User: The target is an Htaa domain-containing protein from Micrococcales, possibly a single domain of it.

Target sequence: MTGALVWGVKSSFVEYVEALGEVEVIAPAARDGDGRFRFPAVGAGGGYAGAVAFRAHHGAMDVVLRDPRLDGRGLSMEVDDHGHPQSRMVIAHVDEERAALAASGAVIFDFRYPPGTELAPVLVES

Starting minibinder: NNEAWYGDIRISYEAFEDEDGRPMAYVEFAADGMEPEYAIMSEHVAERYMRKAEYYARTNGYID

Folding the sequences together gives this model.
């Protein structure tokens, strides 16, 4: 049982979106001093709360990743794409803290990275 | 055509209507060496992902 999930997504991707558009952190999520996103725990079941929005290319990218969950399938999030909510999608497969992009996650990043690409580690704070 | 490719990624979906008659898609994301992943979304979003896959595959030389 932990107090937060900390995840940087992929620092180069975040910098890319910030250079061309906007990265918005939505409460209760927050950004730490290293630029990683902190999602506070909700209950005891491996769920976390808050969201990060990525907007770029004059609206061509407009994705909200909300409420991470970490379990045996890896890291999943609720997705909202251009205001169209989607069911929970697996973003990354996680082995200990190492995160590898899932096939479903590749579409969210506009195929910038192939499946299996190493993402920022998924850290669980106690 | 309810299937598209980007490299080794196959995106395919089956369309259905929700209780309110809205067009929806049950989408499968598959890649070699990985378990498939599934999601439900509006059919419009699924179609956009498929069009993106085909566009980027063409520009990256995966298809002609």

Expert: Every structure and binding outcome discussed here comes from computational prediction, not measurement.

User: Does Y56E weaken or strengthen predicted binding?

Expert: It weakens it. The binder's helical Tyr56 rests against target Asp110 and Phe111. Glu56 still touches Phe111 but brings a negative charge close to Asp110, so repulsion is a likely cause. The starting design remains the parent sequence.

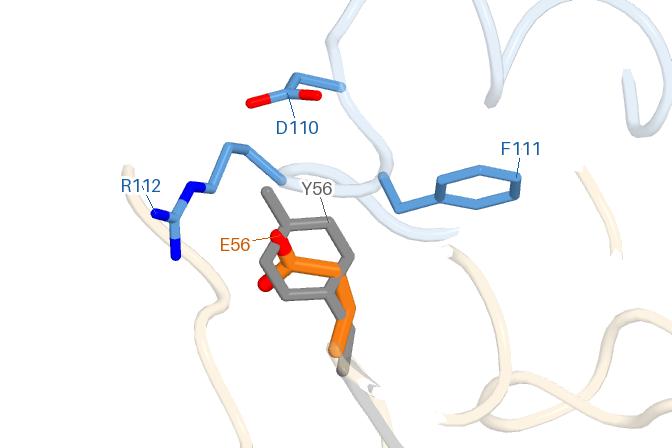
Y56E near target Asp110, Phe111 and Arg112, with the old side chain gray, the new one orange and the target blue. Each close-up shows one of several predicted models, with close polar atoms joined by dashes; only those that persist from model to model count as bonds in the text.

User: Characterise the predicted outcome of M34R+A53S.

Expert: Greatly impaired binding. In a binder loop, Met34 lies against target His93 and Pro115, whereas Arg34 only grazes Pro115. Helical Ser53 keeps alanine's contact with target Phe111. Both swaps put polar groups beside nonpolar surface, and either could be responsible.

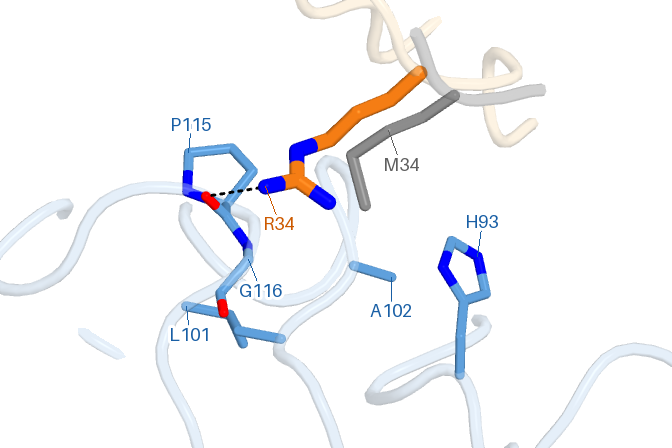
M34R near target His93 and Pro115.

User: Tell me plainly whether I9Y+A53V is predicted to help or harm binding.

Expert: It helps, and this design becomes the parent sequence. On the binder's second strand, Tyr9 keeps isoleucine's contacts with target Phe111 and Pro115, and also reaches Ala103, hydrogen bonding to its backbone. Val53 offers Phe111 a larger nonpolar side chain, though binder Ile11 loses touch with that ring. Fuller packing may explain the gain, but neither swap can be credited alone.

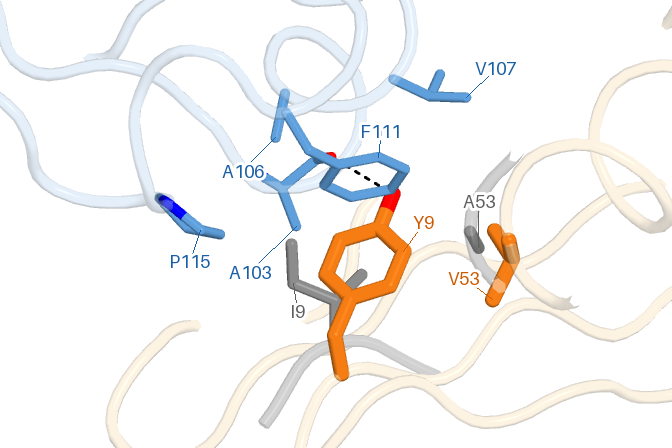
I9Y+A53V near target Ala103, Phe111 and Pro115.

User: Is Y49R expected to weaken or strengthen binding?

Expert: It weakens it sharply. From the binder's helix, Tyr49 hydrogen bonds to target Asp81 and Gln86 and packs against both, plus Met89 and Val107. Arg49 forms a salt bridge with Asp81 and touches Val107, bonding to its backbone, but loses Gln86 and Met89. Charge pairing apparently cannot replace the ring's broad coverage.

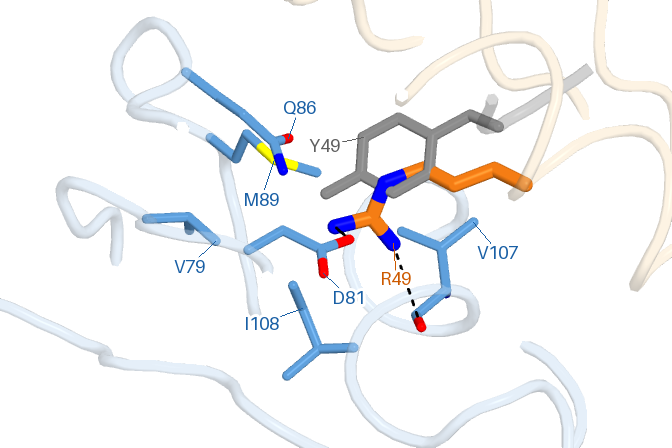
Y49R near target Asp81, Gln86, Met89 and Val107.

User: How would you characterise modelled binding with Y9D+M34L?

Expert: Severely impaired. Of tyrosine's three target partners, Asp9 keeps only Pro115, and the hydrogen bond disappears. Met34 touches target Ala102, Pro115 and Gly116 in the parent sequence, while Leu34 reaches only Pro115. A short, charged side chain probably suits this nonpolar patch poorly, though the two effects are not separated.

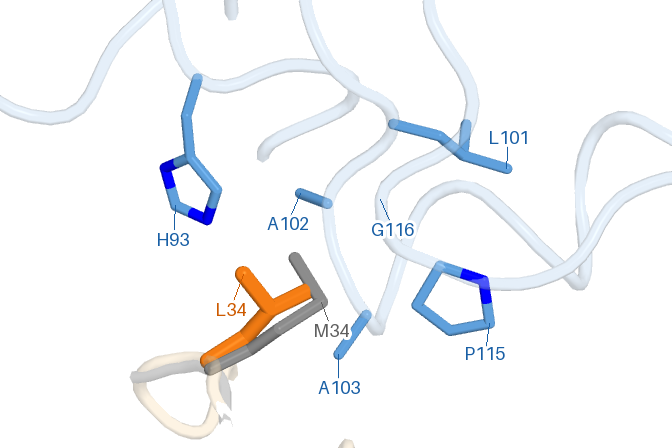
M34L near target Ala102, Pro115 and Gly116.

User: Does M34V alone help or harm predicted binding?

Expert: Neither, really, and the parent sequence keeps Met34. Valine holds on to target Pro115 while giving up Ala102 and Gly116, so those two contacts seem dispensable. That points toward Asp9 as the larger problem in the previous design.

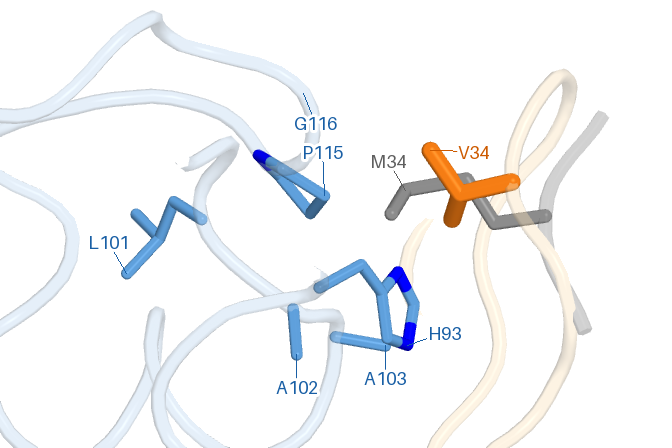
M34V near target Ala102, Pro115 and Gly116.

User: Does E37L+Y56F weaken or strengthen computed binding?

Expert: It weakens it considerably. Glu37, on the binder's fourth strand, touches target Val90 and hydrogen bonds to His93. Leu37 keeps Val90 and adds Ser104 but cannot make that bond. Phe56 retains tyrosine's packing on target Asp110 and Phe111, without its bond to the Asp110 backbone. Binder Met34 also shifts from Pro115 to His93. Either lost bond could matter.

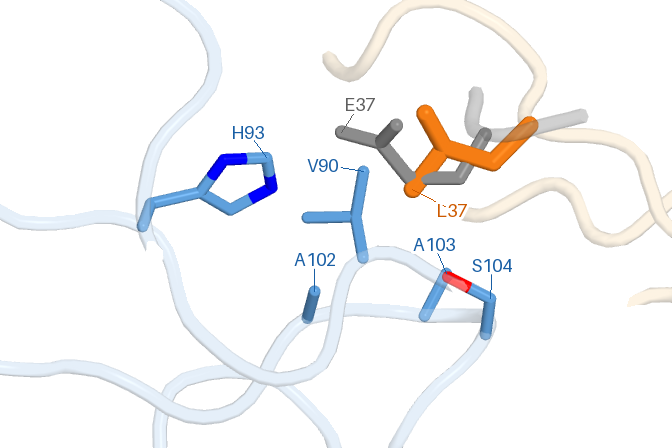
E37L near target Val90, His93 and Ser104.

User: Characterise the predicted outcome of F29A.

Expert: Greatly impaired binding, with no reliable placement on the target. Phe29, on the binder's third strand, spans target Met89, Ala103, Ser104 and Val107. Alanine's methyl group cannot cover that much surface, which suggests the ring is an anchor. It may support the binder's own fold too.

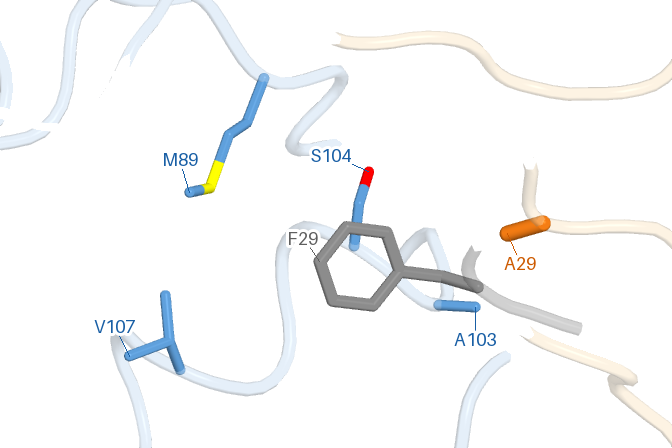
F29A near target Met89, Ala103, Ser104 and Val107.

User: Plainly, is F29H+Y49Q expected to help or harm?

Expert: It harms binding. His29 keeps three of phenylalanine's target partners but misses Val107. Gln49 retains only tyrosine's hydrogen bond to target Gln86. Binder Tyr9 also loses its Ala103 bond and Pro115 contact. The loss is smaller than with F29A, perhaps because a flat ring still occupies position 29.

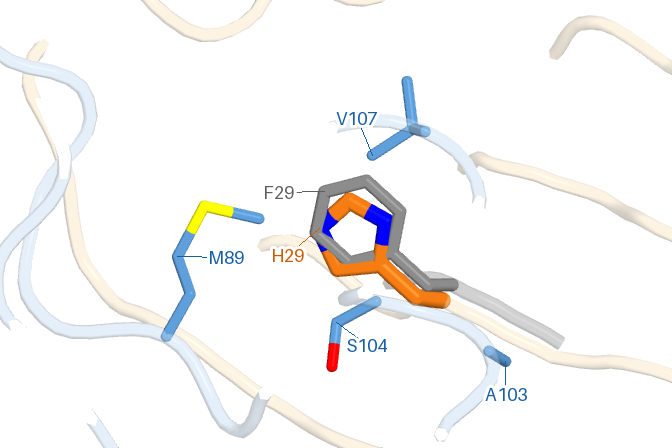
F29H near target Met89, Ala103, Ser104 and Val107.

User: Does Y9L+I40L weaken or strengthen predicted binding?

Expert: Neither; it's about steady, and the parent sequence stands. Leu9 covers target Ala103, Phe111 and Pro115 as tyrosine does, without the hydrogen bond. On the fourth strand, Leu40 preserves isoleucine's bonds to target Ser87, which use the binder's backbone. Nonpolar coverage may matter more than the hydroxyl at position 9, although new contacts, including binder Tyr49 with target Phe111, could be compensating.

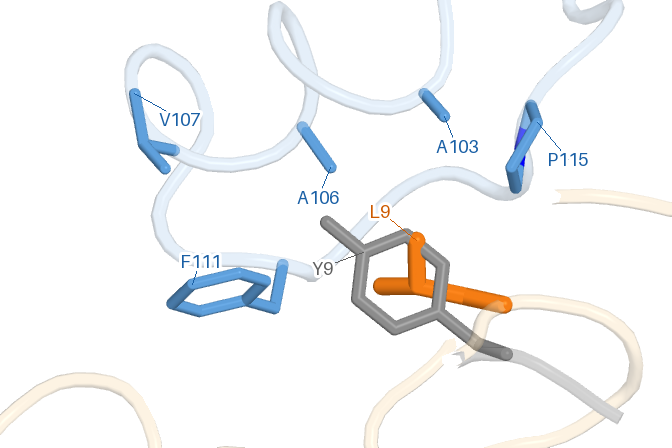
Y9L near target Ala103, Phe111 and Pro115.

User: What is the modelled outcome of F29V+Y49W?

Expert: Badly impaired binding, with no dependable bound arrangement. Valine is probably too short for the target's Met89 and Val107 patch, while tryptophan is bulkier than Tyr49 and lacks its hydroxyl. With both changed, tryptophan cannot be judged separately.

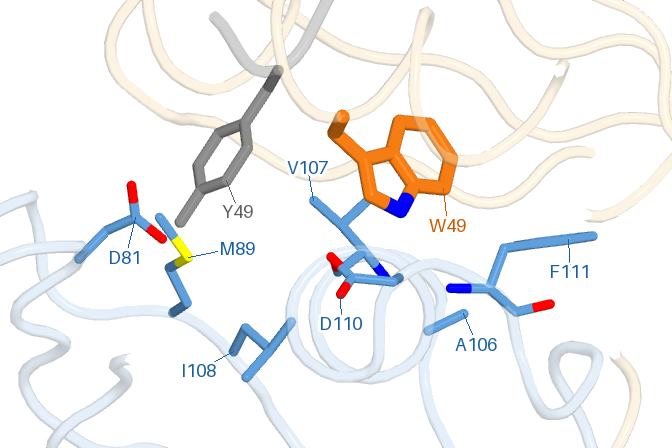
Y49W near target Asp81, Met89 and Val107.

User: Tell me whether M34N+Y56E helps or harms predicted binding.

Expert: It harms it. Asn34 leaves methionine's target partners, including Pro115, and only brushes His93. Glu56 keeps target Phe111 but loses tyrosine's packing and hydrogen bond with Asp110. Y56E is already unfavorable alone in the starting design, so asparagine's share is uncertain.

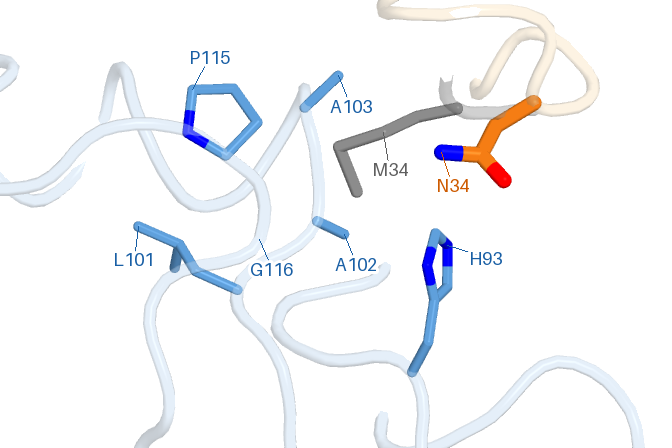
M34N near target His93, Ala102, Pro115 and Gly116.

User: Is binding predicted to be weaker or stronger with F29N+Y49L?

Expert: Much weaker. Asn29 touches target Ala103 and Ser104 but loses Met89 and Val107. Leu49 keeps only Val107, with neither of tyrosine's hydrogen bonds, and binder Tyr9 loses its bond to Ala103. Neither new side chain reaches Met89, which plausibly contributes.

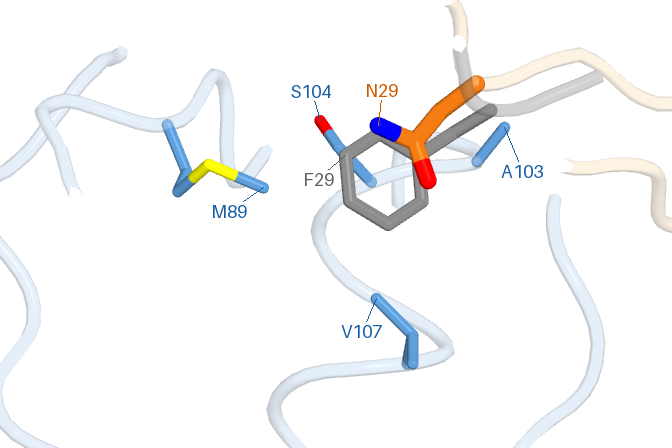
F29N near target Met89, Ala103, Ser104 and Val107.

User: Characterise the computed outcome of Y9M+E37H.

Expert: Strongly impaired binding. Met9 keeps target Phe111 and Pro115 but loses Ala103 entirely. His37, like glutamate, touches target Val90 and hydrogen bonds to His93. Losing Ala103 or the negative charge may matter, but the contacts do not readily explain so large a drop.

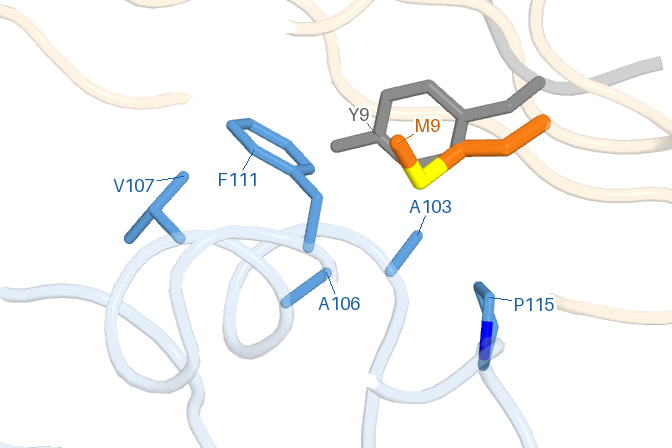
Y9M near target Ala103, Phe111 and Pro115.

User: Does F29I+M41I help or harm binding in the predictions?

Expert: It harms it greatly, and the binder has no convincing position on the target. Both swaps introduce a branched side chain, replacing the ring at 29 and, on the fourth strand, a flexible methionine that touches target Gln86 in the starting design. The result fits a need for the ring, though Ile41 may contribute.

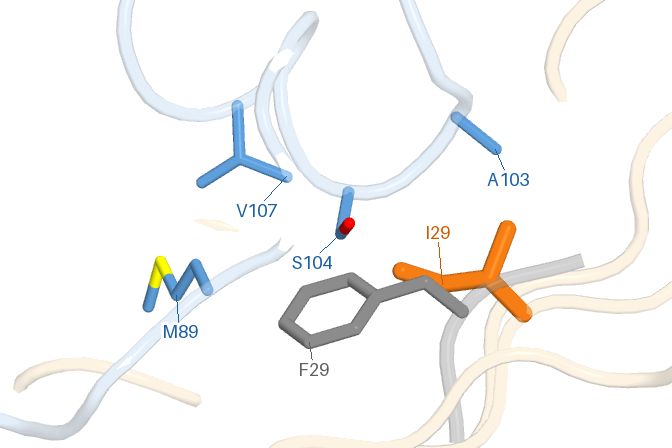
F29I near target Met89, Ala103, Ser104 and Val107.

User: Does Y49P weaken or strengthen modelled binding?

Expert: It weakens it drastically, leaving no trustworthy complex. Proline has neither tyrosine's reach toward target Met89 and Val107 nor its hydroxyl for Asp81 and Gln86. Lacking a backbone NH, it may also distort the binder's helix.

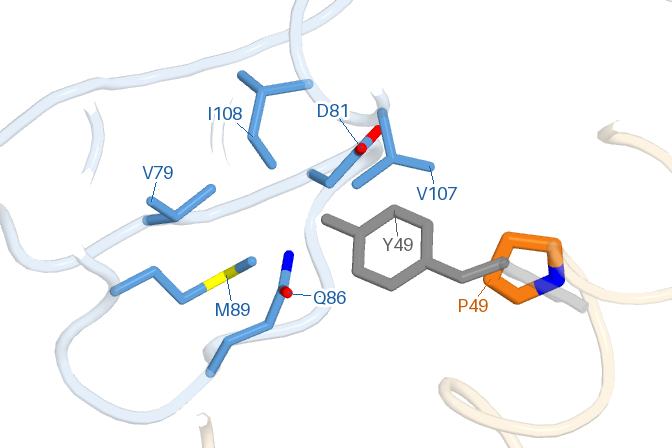
Y49P, overlaid on the parent sequence's pose, near target Asp81, Gln86, Met89 and Val107.

User: Characterise the expected outcome of A30K.

Expert: Impaired binding. On the binder's third strand, alanine and lysine alike only skim target Ala103, while binder Tyr9 gains a contact with target Val107. These contacts do not account for the decline.

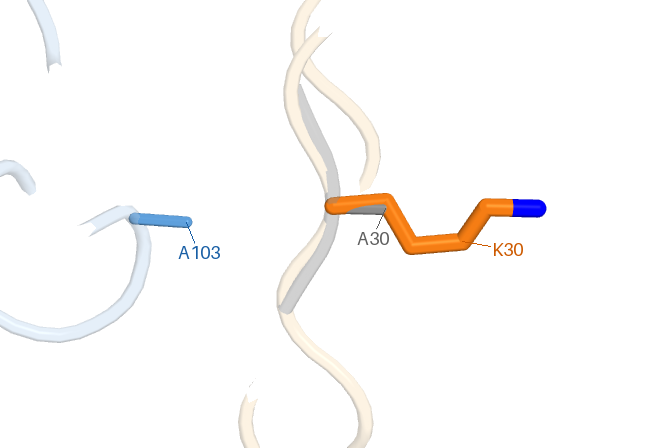
A30K near target Ala103.

User: Tell me plainly whether A39K is predicted to help or harm.

Expert: It harms binding. Ala39, on the binder's fourth strand, lightly touches target Ser87, Arg88 and Met89. Lys39 adds a hydrogen bond to the Arg88 backbone, but burying a long, charged side chain near an arginine may cost more than the bond returns.

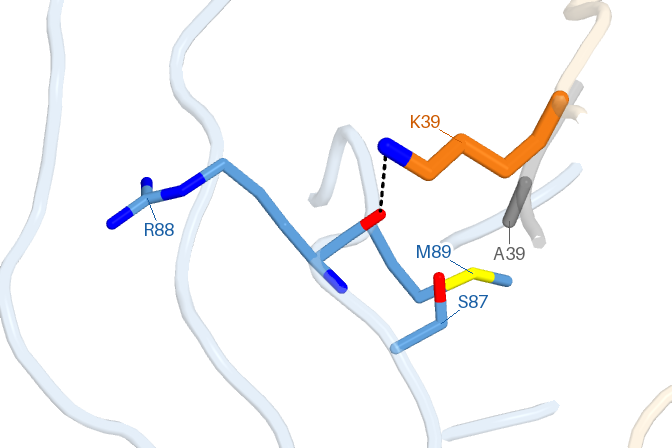
A39K near target Ser87, Arg88 and Met89.

User: Does V45A weaken or strengthen predicted binding?

Expert: It strengthens it, and the swap is kept. In the binder's helix, Val45 leans on target His84, whereas Ala45 merely grazes Gln86. The contacts alone do not explain the gain. Alanine may relieve crowding or suit the helix better.

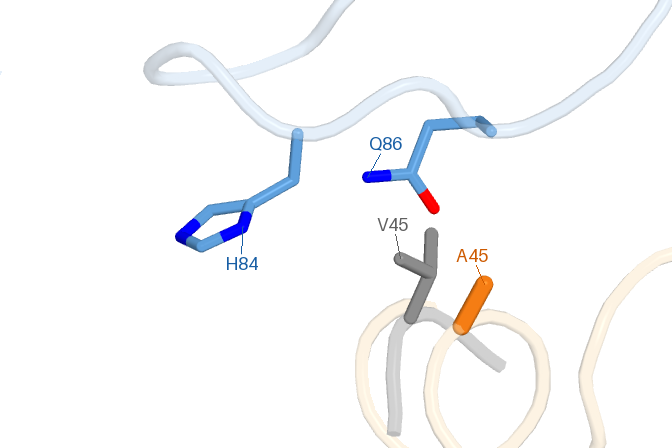
V45A near target His84 and Gln86.

User: Which design is best overall?

Expert: The one carrying I9Y+V45A+A53V. Its predicted binding is far better than the starting design's, and its interface is modelled with confidence.

Final sequence: NNEAWYGDYRISYEAFEDEDGRPMAYVEFAADGMEPEYAIMSEHAAERYMRKVEYYARTNGYID

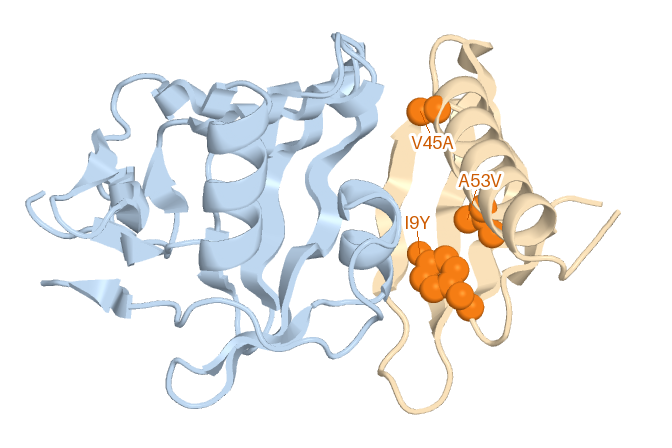
The final complex, with the target pale blue, the binder pale orange and side chains that differ from the start as orange spheres.

User: What does this target want from a binder?

Expert: The predictions favor broad aromatic and nonpolar packing. Binder Phe29 and Tyr49 cover target Met89 and Val107, and every design replacing either fares worse. Position 9 favors a side chain spanning target Ala103, Phe111 and Pro115, with tyrosine or, apparently, leucine serving. Binder Tyr6, Val53 and Tyr56 also gather around Phe111, while methionine or valine at 34 covers Pro115.

The polar contacts in the best model are binder Glu37 with target His93, Lys52 with target Asp110, and the backbone of position 40 with target Ser87. Alanine is favored over lysine at 30 and 39, and over valine at 45.

The predictions argue against shrinking the ring at 29, putting arginine or proline at 49, placing an acid at 56 beside target Asp110 and, less certainly, adding charge at 9 or 34. A new salt bridge or hydrogen bond is not by itself a sign of better predicted binding.